A tryptophan on a strand, with a tyrosine and a histidine nearby, marks the site on the target, the bacterial imidazole glycerol phosphate synthase subunit HisH. Every structure and binding effect described here comes from a prediction model, and none from experiment.

Target sequence: MIGIIDCGGANLKSLTYALERIKLKYRISKVWSDLSNSRALILPGVSAAGNVMSNIRKLALEDRIRDFNKPVLGICVGMQVLYEHSDEENKTCLGLIPGVVKKFSNPKLVIPHMGWNMVNFLTSEFEDCSGHFYFANSYHAPIDTYSLGYSEYGERFSAFVKQNNFYGVQFHPEKSSKLGEKFLKKFFEMA

Starting minibinder: QSSESFKEKMRMKFFQPISELIDELRQYRWKRNGGDDDDDDDDEDEEIMKLHEAFKELLQLLLR

Predicted complex (target, then binder):
């Protein structure tokens, strides 16, 4: 059973539809006792990093997430809050992945980075998932040792990341059609 | 609020409901087929990408 952390402000239908289509069992909750026995967690986010962090703190989930020792997958802003800091409203985040989430700075780029873009996976386990995924982000994580996949939008940035048991994707696999479902299925088979 | 900040906001407001509509249509099609995965799924991905690019072009015209 996969736990989905309900941080508030997110429409979870795309995610629950995708999990239903790949026949994975899930539970959505704001309460740790409902999530603590999950074999993996999903931390979704479509709002600003500060809003996600504020909701996690209000729900008393911050240390629970940090101390969870099974896989955690942050999606989009959920990935970004795994970092030490986000330049989006200058917010301190969970600090589980070293580094800073930054806005795309090239003035010629259309912001947000929105639409389908190539993801190149760097590990053999996910190499056959390389292809186009749906993005909707103004902020990104630079390439570093945590990067397991990258995309390009004026510059390379991390599309898939891992630090210890904390994973993140900048794209929305739940909105990326069959390739997104293939990614989710493979990810949770490895969990 | 600058002109670029307004355009960023409008792009997000324009595409969020379109993405949700596409997801509802995909779920409807999936349920209509009895939850069966169909081998023409690669064509669906290409179709969705083309549709999204068409809406992106429309939005660029509206924001000119």

The binder's first helix runs from the target's P112 loop to the target helix bearing S14, Y17 and R21. Its second helix covers target W116 and Y134, and an acidic stretch between the two faces target K178. All substitutions are made in the binder.

The first mutant combines M12->F and R26->E on the first helix. M12 rests on target P112, while R26 pairs with target E181 and lies near the like-charged target R21. The combination is predicted to be neutral. F12 also reaches target M114 and A136, and E26 gives up the salt bridge but hydrogen-bonds to target S177. Gains and losses may cancel.

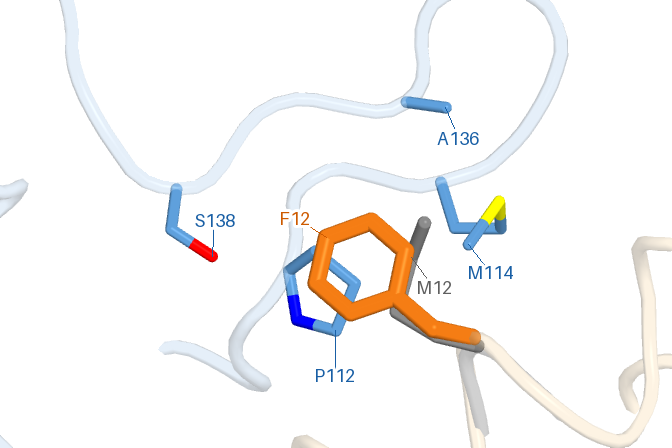
M12->F near target P112, M114, A136 and S138, with the old side chain gray, the new one orange and target residues blue. Throughout, dashed lines are the polar contacts of just the one model drawn; the text goes by what most predictions agree on, which may be fewer bonds.

G35->K changes a loop glycine that only grazes target K23. The prediction hardly moves. The lysine finds no lasting partner, so the starting design remains the best design so far.

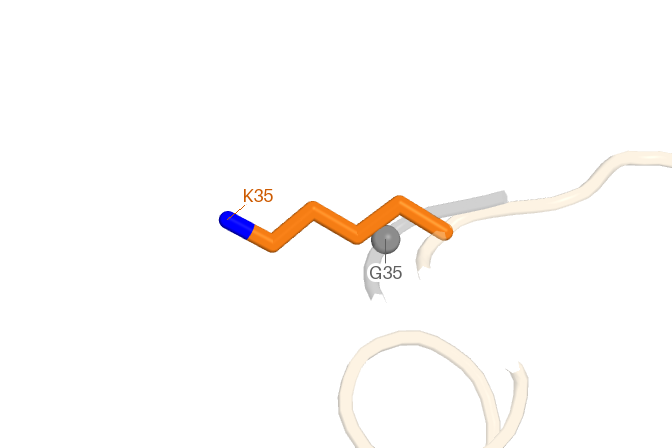
G35->K, with no target residue close enough to be drawn.

M12->K puts a charge where methionine touches target P112. This is neutral in the prediction. Lysine keeps the contact, probably because its aliphatic stem can stand in for methionine.

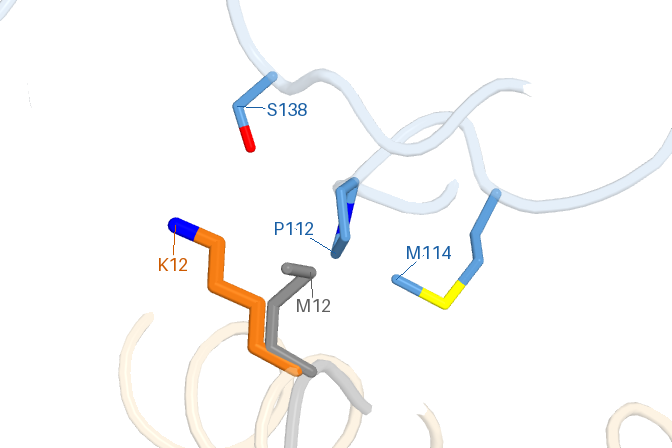
M12->K beside target P112, M114 and S138.

Next come D23->K and R26->M. D23 hydrogen-bonds to target S14, and R26 supplies the salt bridge to target E181. The pair is predicted to be strongly deleterious, and the model cannot place the binder reliably. A lysine at 23 might crowd target S14 and repel target K175, but neither substitution is tested alone.

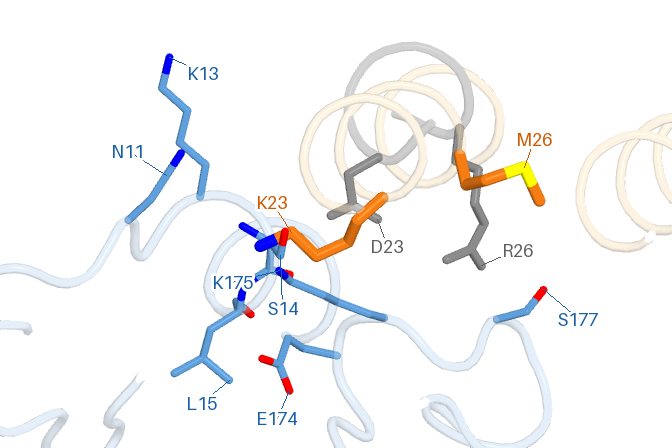
D23->K and R26->M laid onto the earlier pose, near target residues including S14, K175 and S177.

R11->D reverses the charge of a residue that lies against target V110 and P112 and hydrogen-bonds to the backbone of target I111. No clear gain or loss is predicted. The short aspartate only brushes that loop, though new contacts from the second helix around target K178 may compensate.

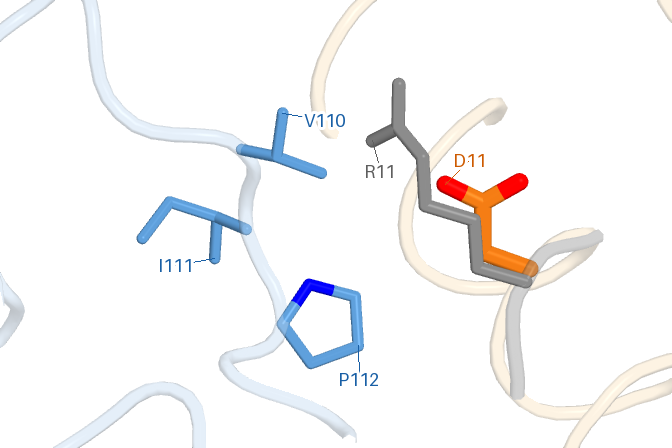
R11->D with target V110, I111 and P112.

On the second helix, M49->I replaces a side chain touching target W116 and H132. The mutant comes out level in the prediction. Isoleucine keeps only the tryptophan contact, suggesting that the histidine adds little.

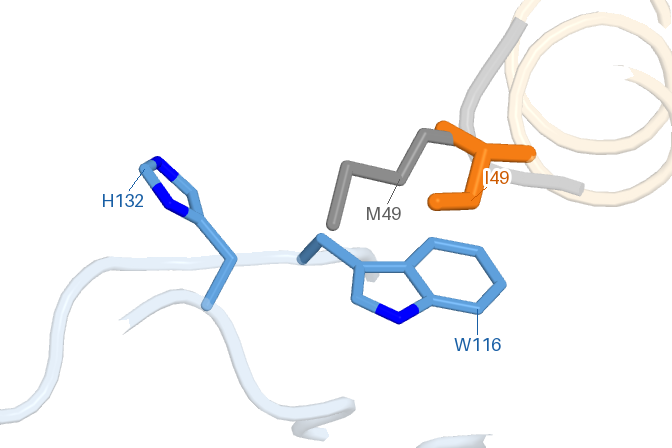
M49->I with target W116 and H132.

M12->Y returns to the methionine on target P112. It is predicted to be beneficial and becomes the best design so far. The tyrosine lies on target P112 and M114 and hydrogen-bonds to both the side chain and backbone of target S138. Phenylalanine and lysine made neither bond, so the likely advantage is a ring that fills the space while delivering a hydroxyl to a polar partner.

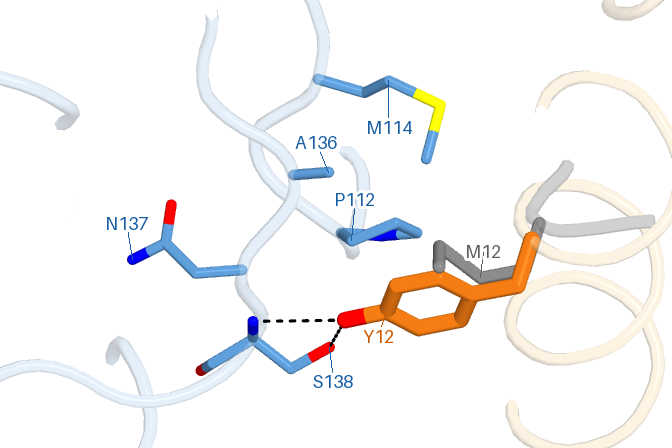
M12->Y with target P112, M114, A136, N137 and S138.

With Y12 in place, S2->L and Q16->M alter an N-terminal residue and a first-helix residue, neither in regular contact with the target. This mutant comes out ahead in the prediction, and both substitutions are carried forward. L2 still has no partner and M16 just skims target A136 and K175, while binder S19 now settles against target Y134 and K175. The helix may sit better, but the contacts do not show which substitution is responsible.

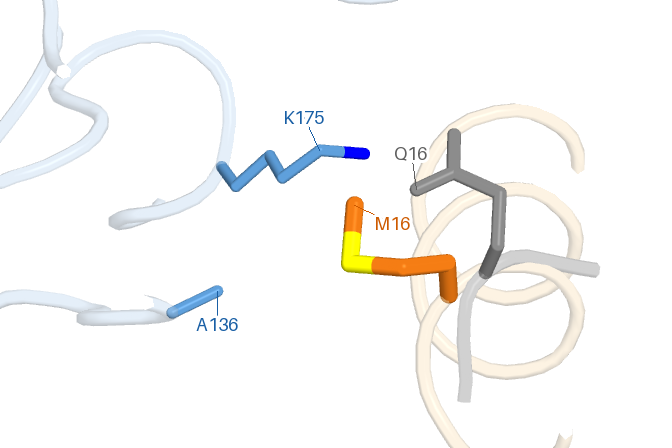
Q16->M near target A136 and K175.

The next mutant adds D23->S and Q27->F. D23 now engages both target S14 and K175, while Q27 lies on target Y17 and hydrogen-bonds to target E20 and R21. The result is a predicted gain, making this the best design so far. S23 keeps the hydrogen bond to target S14 without the salt bridge, and F27 rests against target Y17 and E20. An aromatic ring on the tyrosine may be worth more than exposed polar bonds, although the credit belongs to the pair.

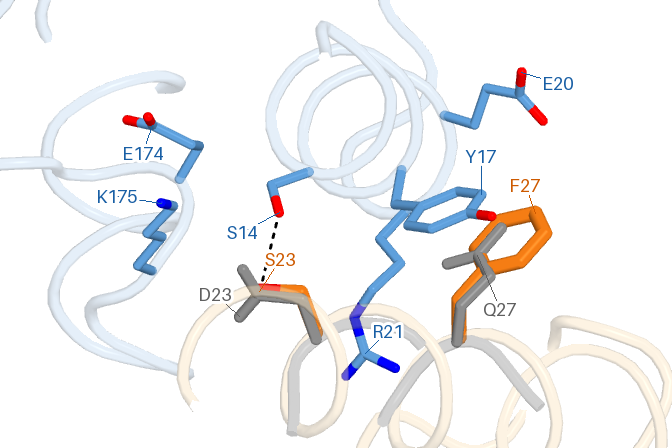
D23->S and Q27->F among target S14, Y17, E20, R21, E174 and K175.

Near the end of the second helix, E57->Q changes a residue with no steady partner, and Q60->L one that grazes target V110. Together they bring a predicted loss. L60 does pack against the valine, but binder H52 leaves target M114. Perhaps a contact at the rim is made at the expense of a more central one.

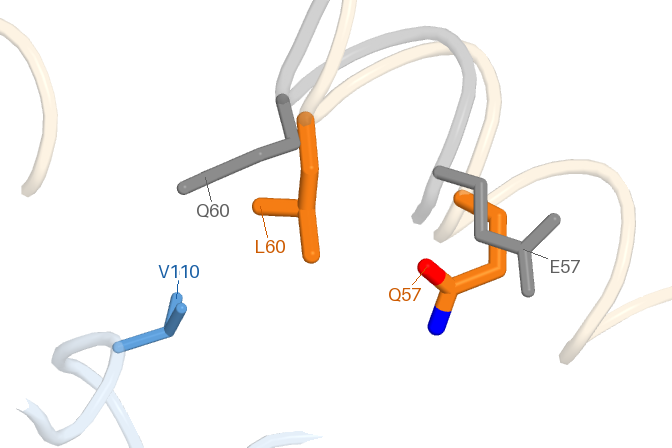
Q60->L and E57->Q, with target V110.

S19->T is paired with D41->E. S19 touches target Y134 and hydrogen-bonds to target K175, while D41, in the acidic loop, scarcely reaches target K178. The predicted effect is neutral. Threonine preserves the serine's contacts, and the longer E41 forms salt bridges with target R21 and K178. Such bridges may be worth little on a flexible loop, where water competes for the charges.

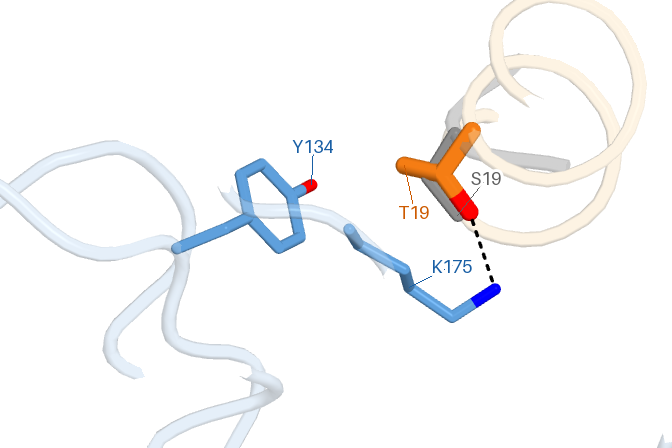
S19->T beside target Y134 and K175.

Another mutant combines D41->E, at that same loose contact with target K178, with I48->V, at a second-helix position that now has no steady partner. It comes out neither ahead nor behind in the prediction. E41 again forms both salt bridges and V48 lightly touches target W116, apparently adding little.

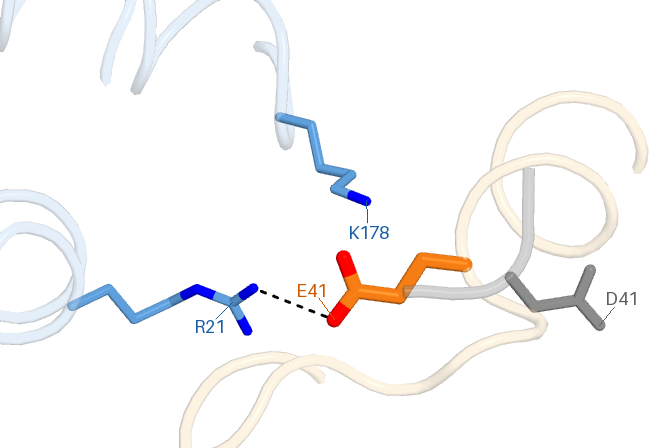
D41->E with target R21 and K178.

E20->D shortens the binder glutamate that hydrogen-bonds to target N11. This is predicted to be deleterious. The aspartate turns to target S14 and K175 instead. Binder S19 loses its hydrogen bond to that lysine, and binder Y12 and H52 both come off target M114. Removing one methylene seems to redirect the acid and unsettle contacts well beyond it.

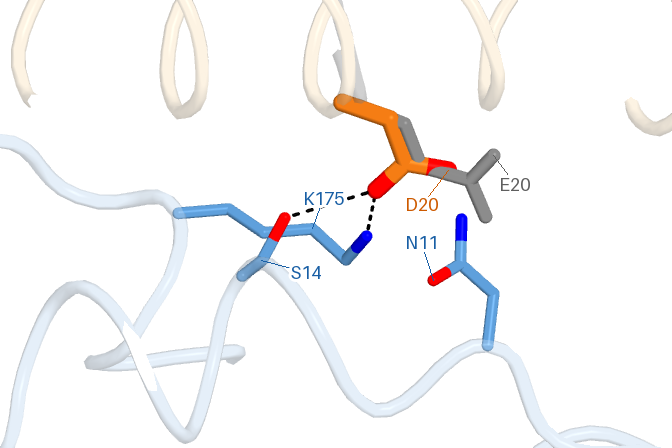
E20->D with target N11, S14 and K175.

S19->T is then tried alone, at the position facing target Y134 and K175. The prediction is essentially unchanged. Threonine retains the packing and the hydrogen bond, so either small hydroxyl side chain appears to serve.

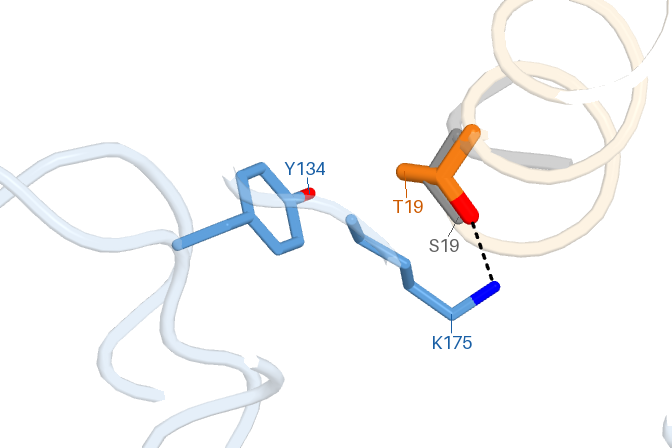
The single substitution S19->T, with target Y134 and K175.

D41->E by itself lengthens the loop aspartate at the fringe of target K178. Its predicted effect is neutral. E41 pairs with target R21 and leans on target K178, while binder E20 loses contact with target N11. Losing that contact is therefore probably not the whole explanation for E20->D.

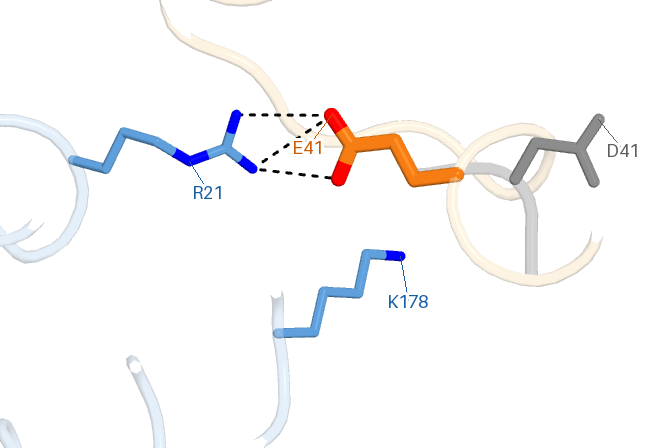
The single substitution D41->E, with target R21 and K178.

S19->P and G35->D replace the serine bonded to target K175 and the glycine near target K23. The mutant comes out behind in the prediction. D35 gains a salt bridge to target K23, but P19 cannot make the serine's hydrogen bond, and binder E20 and S23 lose theirs to target N11 and S14. Proline lacks a backbone NH and tends to bend helices, making it the likelier cause, though it is not tested separately.

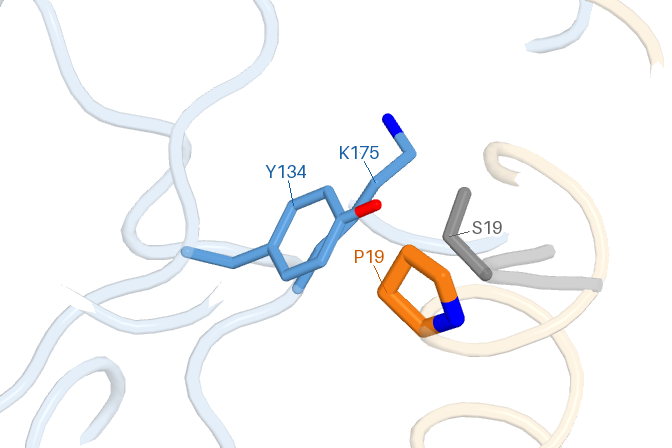
S19->P with target Y134 and K175.

The best design overall carries S2->L, M12->Y, Q16->M, D23->S and Q27->F. It comes out far ahead of the starting design in the prediction, with a confidently modelled interface.

Final sequence: QLSESFKEKMRYKFFMPISELISELRFYRWKRNGGDDDDDDDDEDEEIMKLHEAFKELLQLLLR

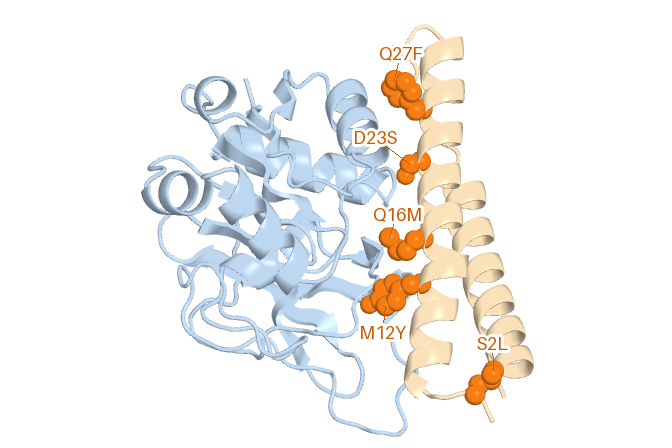
The final complex, with the target pale blue, the binder pale orange and the side chains that differ from the start as orange spheres.

For this target, the predictions favor a first helix that combines aromatic packing with well-placed hydrogen bonds. The clearest preference is tyrosine at binder position 12, covering target P112 and M114 and bonding to target S138. Position 19 suits serine or threonine against target Y134 and K175, and position 20 prefers glutamate to aspartate. Serine at 23, facing target S14, and phenylalanine at 27, on target Y17, are favored as a pair, as are leucine at 2 and methionine at 16. On the second helix, the best model keeps a hydrophobic residue at 49 on target W116 and a histidine at 52 against target M114 and Y134.

Extra salt bridges from the loop bring no predicted benefit. The predictions argue against shortening the acid at 20, and against three combinations: lysine at 23 with methionine at 26, proline at 19 with aspartate at 35, and glutamine at 57 with leucine at 60.